Researcher: The surface at issue belongs to a barstar (barnase inhibitor) domain-containing protein from Burkholderiaceae. The binder, a 71-residue minibinder, covers a strand near the target's start, parts of the helices beside it, and a loop further along the chain. Both sequences come first, then the contacts.

Target: MVATCAVLRLSMGKLAERLADERRSGVYRVETIDALEEAAAIDRYPMARVRLGDADRANLQRLCVEALALSATPGWHGFATALADPAWSPAPGHVLLFDGFESLGHAEPEALVPLLDALRTAAARRRERGMRFFAVFLDPARRLALDPLYNWLRNPPAAVASLTEQGQGGGTS

Starting binder: GIRLSDPRTLAELREQALERARRPGESLRRLVAFKQAVMGDPDDPEDRSPELEAIFYEALAEYRRRVAAAQ

Computed backbone of the complex, before any changes:
Amino acid sequence: MVATCAVLRLSMGKLAERLADERRSGVYRVETIDALEEAAAIDRYPMARVRLGDADRANLQRLCVEALALSATPGWHGFATALADPAWSPAPGHVLLFDGFESLGHAEPEALVPLLDALRTAAARRRERGMRFFAVFLDPARRLALDPLYNWLRNPPAAVASLTEQGQGGGTS
Amino acid sequence: GIRLSDPRTLAELREQALERARRPGESLRRLVAFKQAVMGDPDDPEDRSPELEAIFYEALAEYRRRVAAAQ
């Protein structure tokens, strides 16, 4: 008698699967948020959104603390400690999306350095504990020295444009 | 990876992909974003999946038919 394995094939989208891998915990950039929004909708996971459009050097930490529902933290070290605390994995989820920092990045790019360092520290501590943590920055201008979350460079929108050329140029199908 | 109700989820993805491709005003950029969320990096062998590739190619064909019909 042949026994059939009843284990269903995993159908989670590949981006959501990547975000579920604690070994990949870290701080990344993306060029658009559309794929992250699609992944969250398809695979039903929350993302915490930290909007930095009104940020300046004086209010940056407070805006992050408020957006992430943290207790007040004493400085960026306290912020990193709070994010690394195993007790902090509540409703915001393990994916933090930062956007809107173009004005701050242009006017005072050095103000973002302590935030990035705190997030890297939190990510490293969570990774050591087998816990997921992804801080993702919407940075199409590459103002920040961050690794991309996925390899868009091999499959940019221009690569999809070759499919458009087939529809426009040849009239063949 | 996390195990889910895989057969139902694949059918949902296919239905979603086709619905999006048929949606008036849906852009190629947004359909590509859907592909990227589902398929990941096509150059990464661990991300490749014939089932997911088939879903996306079907959706692109529907998109191209919609765009051609609008001309």

What holds the starting design in place?

Modeller: Every structure and outcome here is the output of a prediction model; no assay has measured any of it. In the starting pose, the binder's second helix lies on the target. Its Phe34 touches the target's Ile42, its Gln36 touches the target's Trp152, and the backbones of Ala37 and Val38 hydrogen-bond with the target's Lys14. Arg20, on the first helix, forms a salt bridge with the target's Glu38. In the loop after the second helix, Asp44 and Asp47 pair with the target's Arg18, and the backbone of Glu46 hydrogen-bonds to the target's Lys14. The starting design is the first running best.

Researcher: Take Arg20 on the first helix. What does the substitution R20Y do?

Modeller: Predicted affinity is lower, so Arg20 stays. The arginine's salt bridge with the target's Glu38 is the contact at stake. No reliable pose emerges for the mutant, so tyrosine's own contacts can't be read. A likely reason is that tyrosine has no positive charge to offer that glutamate.

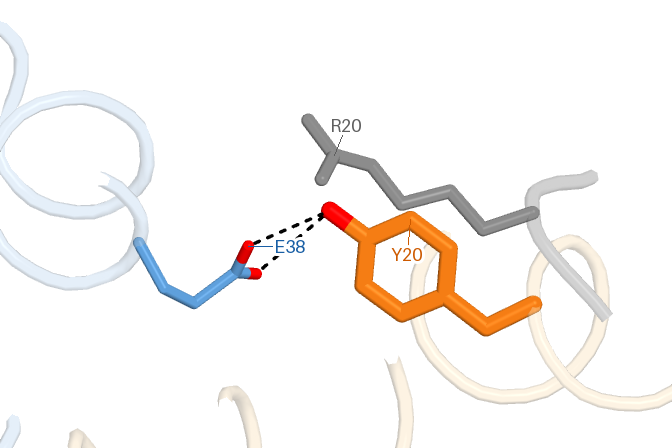
Close-up of R20Y, with the old side chain in gray, the new one in orange and the target's Glu38 in blue. In every panel, a dashed line is a polar contact in that particular model; the description keeps to bonds found in a majority of the models.

Researcher: Next is the loop after the second helix, with E46R.

Modeller: That mutant also comes out with lower predicted affinity, and Glu46 is kept. In the running best, this residue's backbone hydrogen-bonds to the target's Lys14. The model is unsure where the mutant sits. The target is rich in positive charge here, with Lys14, Arg18 and Arg24, so an added arginine is probably repelled.

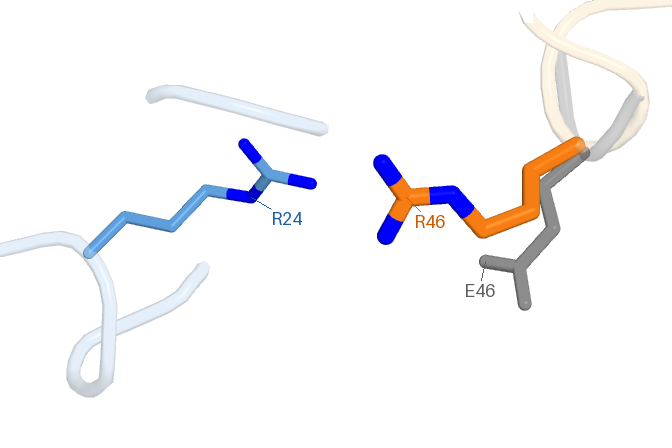
Close-up of E46R, the variant laid onto the earlier design's pose, with the target's Arg24.

Researcher: What about the middle of the second helix, with F34K?

Modeller: Predicted affinity is much lower, and the substitution is dropped. Phe34 rests against the target's Ile42, one greasy side chain on another. The predicted pose is too uncertain to show what Lys34 does instead, but a charged side chain is presumably a poor partner for isoleucine.

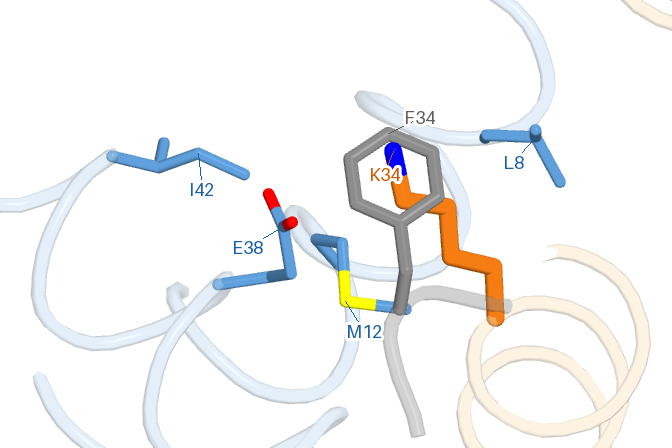
Close-up of F34K, with the target's Leu8, Met12, Glu38 and Ile42.

Researcher: L28I is a gentler change, near the start of that same helix.

Modeller: It leaves predicted affinity about where it was, and the running best stands. Leu28 touches the target's Val160; Ile28 has no lasting contact. The pose shifts, and the backbone hydrogen bonds from Ala37 and Val38 disappear, while the binder's Ile2 and Leu4 pick up contacts with the target's Asp43, Lys14 and Glu17. Those gains may offset the losses, though the contacts alone don't settle it.

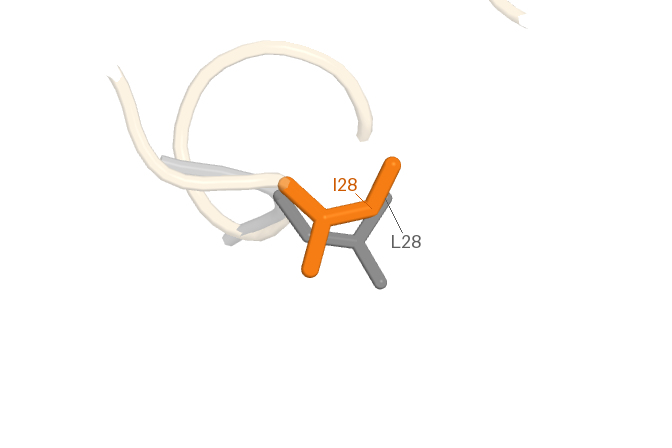
Close-up of L28I, the old binder laid onto the new pose, with no target residue close enough to be drawn.

Researcher: Asp6 sits in the loop before the first helix. Does D6N matter there?

Modeller: Hardly: predicted affinity is essentially unchanged, and Asp6 remains. The aspartate only grazes the target's Leu10, and Asn6 holds no stable contact in a somewhat shifted pose. With so little contact to begin with, there is probably little to lose.

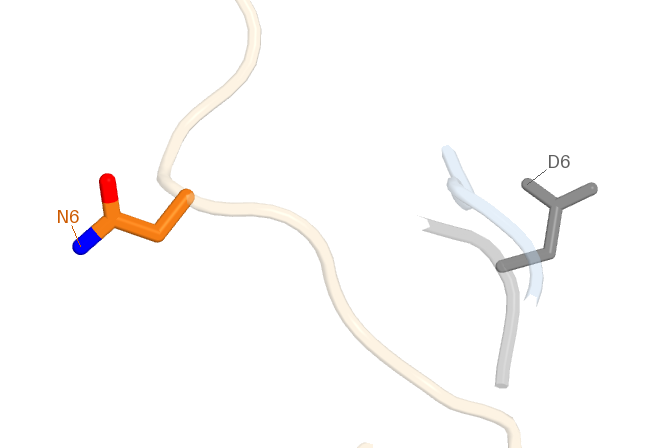
Close-up of D6N, the old binder laid onto the new pose, with no target residue close enough to be drawn.

Researcher: One mutant carries three substitutions, S5L, D43E and D47F, all in loops.

Modeller: Taken together, they make predicted affinity much lower, and none is carried forward. Ser5 and Asp43 have no steady contact in the running best. Asp47 does: it touches the target's Lys14 and forms a salt bridge with the target's Arg18. Phenylalanine can't keep that charge pairing, which may be part of the damage, but the three changes are not separated and the mutant's pose is not dependable.

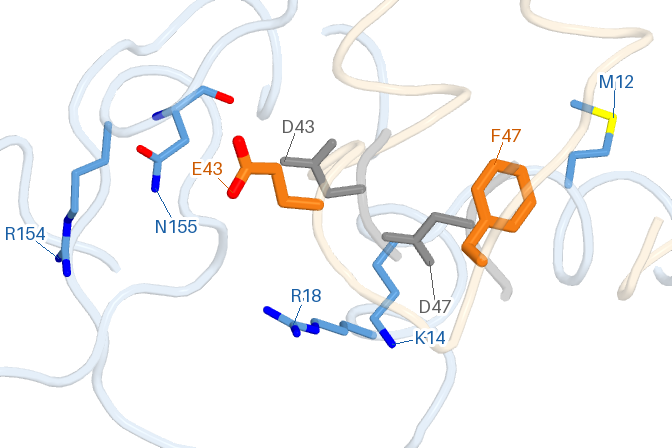
Close-up of D47F and D43E, with the target's Met12, Lys14, Arg18, Arg154 and Asn155.

Researcher: Another triple combines L28R on the second helix with G40N and D43E in the loop after it.

Modeller: Here too predicted affinity is lower, and the running best is untouched. Leu28 lies on the target's Val160, Gly40 only brushes the target's Lys14, and Asp43 makes no steady contact. Putting a charge beside valine is one plausible cost, yet no mutant isolates it, and the model gives no firm pose to check.

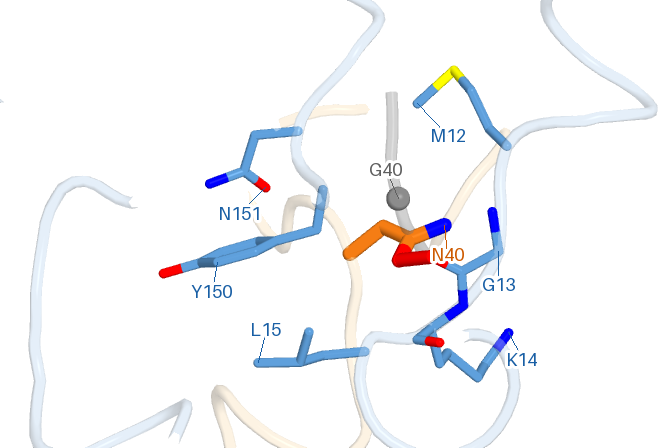
Close-up of G40N, with the target's Met12, Gly13, Lys14, Leu15, Tyr150 and Asn151.

Researcher: Back to a single change on the second helix: Q36I.

Modeller: Predicted affinity is much higher, and Q36I joins the running best. Gln36 touches only the target's Trp152. Ile36 reaches the target's Ala35, Tyr150 and Trp152, and the binder's Arg29, Val32 and Ala33 now meet that tryptophan as well. One contact, between Asp47 and the target's Lys14, is lost. The likely reason is that an oily side chain suits this largely nonpolar, aromatic patch better than a polar one.

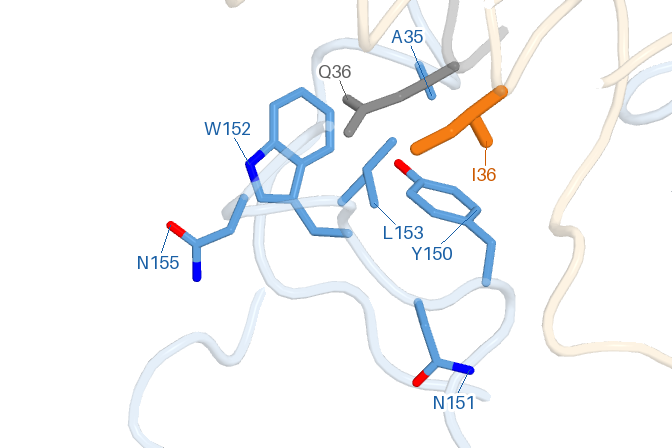
Close-up of Q36I, with the target's Ala35, Tyr150, Asn151, Trp152, Leu153 and Asn155.

Researcher: With Ile36 in place, consider P7E, on the short strand before the first helix.

Modeller: This one has lower predicted affinity, so Pro7 stays. The proline has no steady target contact, whereas Glu7 touches the target's Ser11. Elsewhere the shifted pose gains contacts from Leu28 and Phe56 to the target's Val160, but Ala33 leaves the target's Trp152 and Tyr57 leaves the target's Pro157. Losing part of the tryptophan contact may be what costs it.

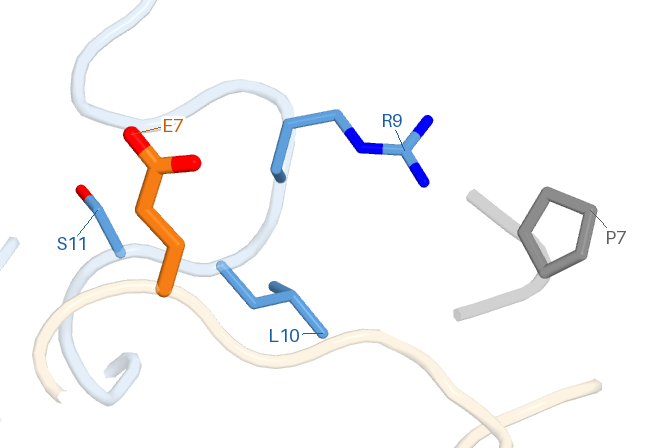
Close-up of P7E, the old binder laid onto the new pose, with the target's Arg9, Leu10 and Ser11.

Researcher: Position 46 comes up again, this time as E46H.

Modeller: Predicted affinity barely moves, and Glu46 is retained. In the current pose Glu46 forms a salt bridge with the target's Arg24, and His46 only skims that arginine. So the salt bridge seems dispensable in the model. Histidine, mostly uncharged at neutral pH, is presumably easier to accommodate here than the arginine tried earlier.

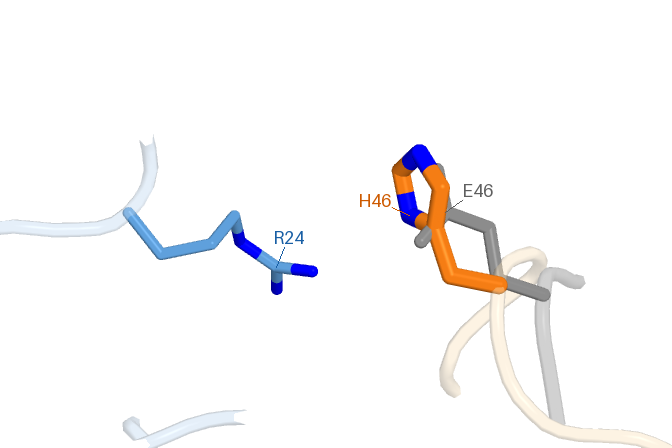
Close-up of E46H, with the target's Arg24.

Researcher: Then M39F, close to the end of the second helix.

Modeller: Predicted affinity is higher, and Phe39 is carried forward beside Ile36. The contacts don't explain why. Met39 and Phe39 both graze the target's Lys14 and do little else there. The pose shifts, Asp44 gains contact with the target's Arg18, and Glu46 ends up near the target's Asp21, a pairing of like charges that should not help.

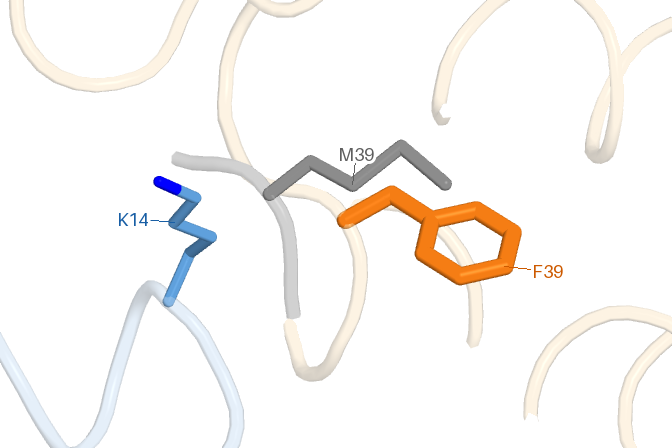
Close-up of M39F, with the target's Lys14.

Researcher: Does P7E behave differently now that Phe39 is present?

Modeller: This time predicted affinity is about the same, not lower, but that is no reason to adopt it, and Pro7 stays. Pro7 lightly touches the target's Arg9, Leu10 and Ser11; Glu7 has no lasting contact. The awkward closeness of Glu46 to the target's Asp21 also goes away. Relief there may balance the lost touches, though that is a guess.

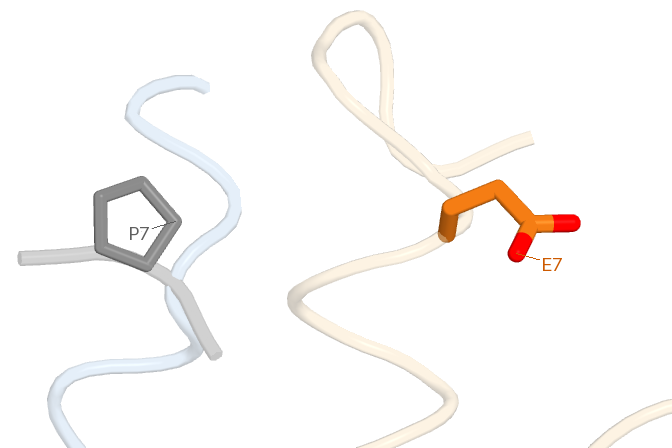
Close-up of P7E on the background with Ile36 and Phe39, the old binder laid onto the new pose, with no target residue close enough to be drawn.

Researcher: And P7E together with R8I, its neighbor on the strand, and L52E on the third helix?

Modeller: As a set, they give higher predicted affinity, and all three enter the running best. Glu7 now touches the target's Leu8 and Arg9. Position 8 moves its backbone hydrogen bond from the target's Leu10 to Arg9, and Ile8 also touches the target's Ser11. Leu52 had lain against the target's Leu8, Leu10 and Lys14; Glu52 forms salt bridges with Arg9 and Lys14 instead. Asp6 gains backbone hydrogen bonds to the target's Ser11. Charge offers a reasonable explanation, since the set adds two acids and removes an arginine close to the target's basic residues. Credit can't be divided among the three.

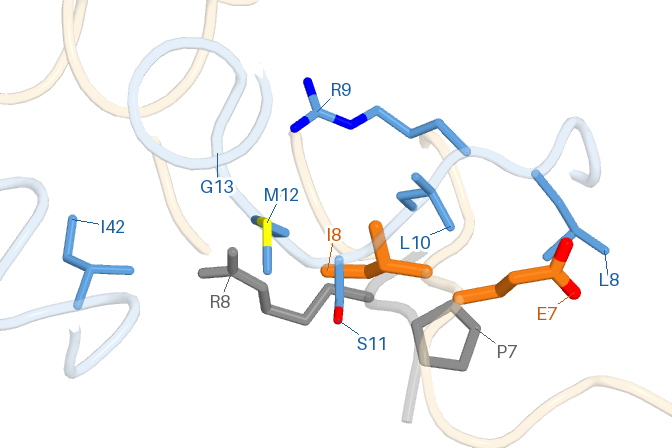
Close-up of R8I and P7E, with the target's Leu8, Arg9, Leu10, Ser11, Met12, Gly13 and Ile42.

Researcher: E52Y puts an aromatic at that third-helix position.

Modeller: The result is much lower predicted affinity, and Glu52 is kept. Tyr52 touches the target's Leu10 and Lys14 but gives up the salt bridges with Arg9 and Lys14. Glu7 takes up a salt bridge with Arg9, yet the backbone hydrogen bonds from Asp6 to the target's Ser11 vanish. The loss of negative charge next to two basic residues is the probable cause. This shows glutamate ahead of tyrosine at 52; it doesn't show how glutamate alone compares with the original leucine.

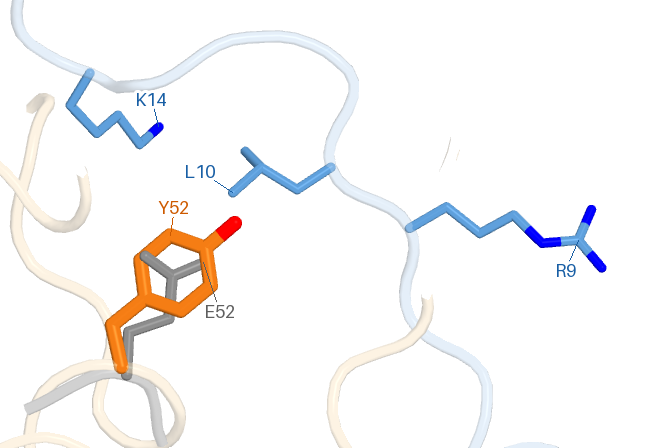
Close-up of E52Y, with the target's Arg9, Leu10 and Lys14.

Researcher: On the second helix, V32L adds a little bulk.

Modeller: It makes no real difference to predicted affinity, and Val32 stays. Valine touches the target's Trp152, Leu153 and Pro156, while Leu32 keeps only the tryptophan. Phe34 gains a contact with the target's Glu38. Both side chains are oily, which probably explains why the swap is tolerated.

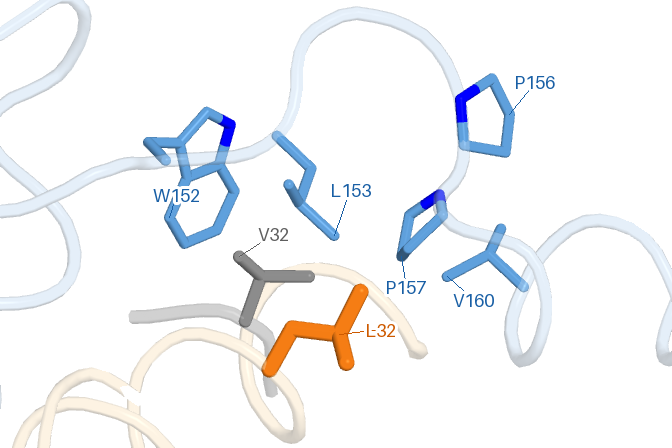
Close-up of V32L, with the target's Trp152, Leu153, Pro156, Pro157 and Val160.

Researcher: Asp6 now has hydrogen bonds to the target. What happens with D6Q?

Modeller: Predicted affinity holds steady, and the running best keeps Asp6. Those hydrogen bonds to the target's Ser11 come from the binder's backbone, and Gln6 retains them, which likely accounts for the small effect. A few contacts do go elsewhere: Leu10 with the target's Arg9, Ala11 with Cys5, and Asp43's hydrogen bond to Asn151.

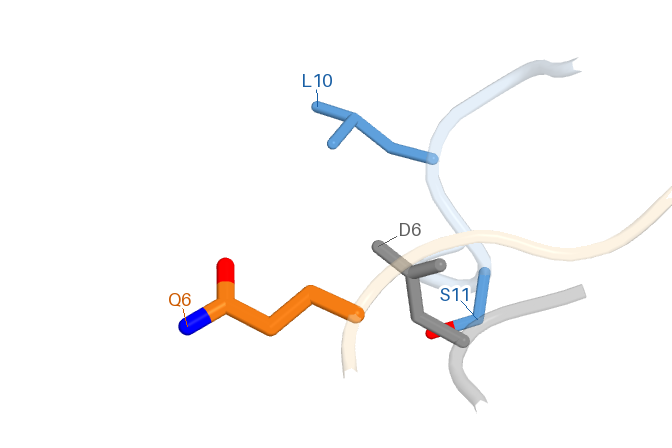
Close-up of D6Q, with the target's Leu10 and Ser11.

Researcher: R29D reverses a charge on the second helix.

Modeller: Surprisingly, predicted affinity is about the same; Arg29 is retained. The arginine touches the target's Trp152 and forms a salt bridge with the target's Asp34. Asp29 just grazes the tryptophan, and placing it near another aspartate ought to be unfavorable. Ala33 gains a contact with the target's Ala35, but the contacts don't really explain why the swap costs so little.

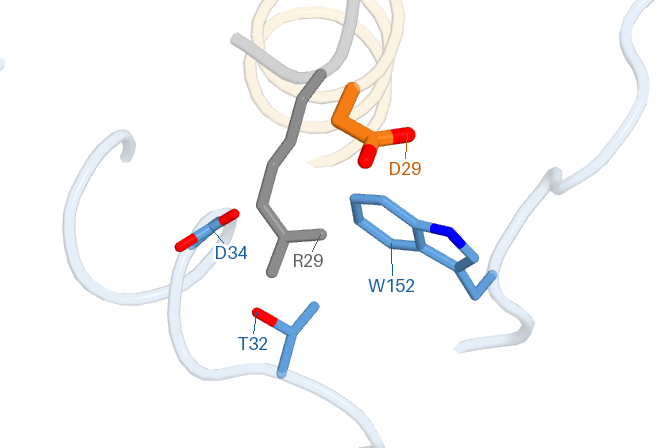
Close-up of R29D, with the target's Thr32, Asp34 and Trp152.

Researcher: What of V38F, further along that helix?

Modeller: Predicted affinity is lower, and Val38 stays. The backbone hydrogen bonds to the target's Arg9 and Lys14 survive, and Phe38 even adds contact with the target's Gly13 and Ile42. Meanwhile Leu10 loses the target's Arg9, Ala11 loses Cys5, and Val32 loses Leu153. Perhaps the larger ring crowds a tight spot, but some of the same losses accompany D6Q without harm, so this remains tentative.

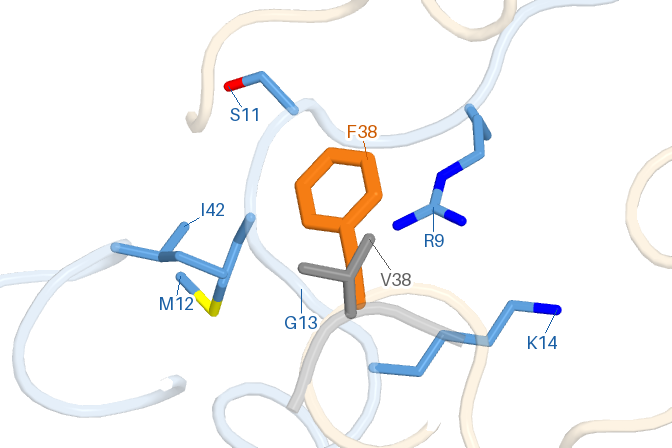
Close-up of V38F, with the target's Arg9, Ser11, Met12, Gly13, Lys14 and Ile42.

Researcher: Where does that leave the design?

Modeller: With V38F set aside, the overall best is the mutant carrying P7E, R8I, Q36I, M39F and L52E. Its predicted affinity is much higher than the starting design's, and its predicted interface is confident.

Final binder: GIRLSDEITLAELREQALERARRPGESLRRLVAFKIAVFGDPDDPEDRSPEEEAIFYEALAEYRRRVAAAQ

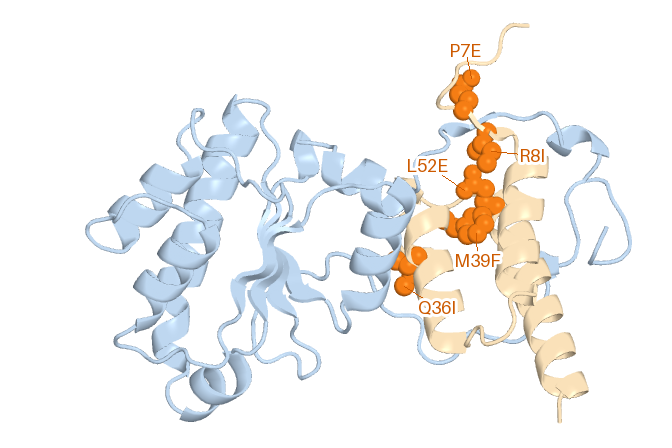
The whole final complex, with the target in pale blue, the binder in pale orange, and the side chains that differ from the start as orange spheres.

Researcher: So what does this target want from a binder?

Modeller: The predictions favor an oily face on the second helix. Position 36 gives the clearest lesson: isoleucine is strongly preferred to glutamine against the target's Ala35, Tyr150 and Trp152. Position 34 favors phenylalanine near Ile42, and lysine there is heavily penalized. Position 32 accepts valine or leucine. Position 38 prefers valine to phenylalanine, so more bulk isn't always better. Phenylalanine helps at 39, for reasons the contacts don't reveal.

Researcher: And the charges?

Modeller: They should complement the target's. Its Arg9, Lys14, Arg18 and Arg24 favor acidic partners. Glutamate at 52 is far ahead of tyrosine, and at 46 it is ahead of arginine but level with histidine. Asp47 probably belongs with this group, though it changed only alongside others. Near the target's Glu38, arginine at 20 is preferred to tyrosine. Charge isn't a universal rule, however, because position 29 tolerates a full reversal.

Researcher: Which conclusions need the most caution?

Modeller: Those about the strand. P7E on its own is unhelpful or neutral, and it is part of a gain only together with R8I and L52E, so those three are best treated as a set. Position 6 tolerates asparagine and glutamine, and 28 tolerates isoleucine. What the predictions advise against is a lysine facing Ile42, an added positive charge beside the basic cluster, and the loss of the acid at 52.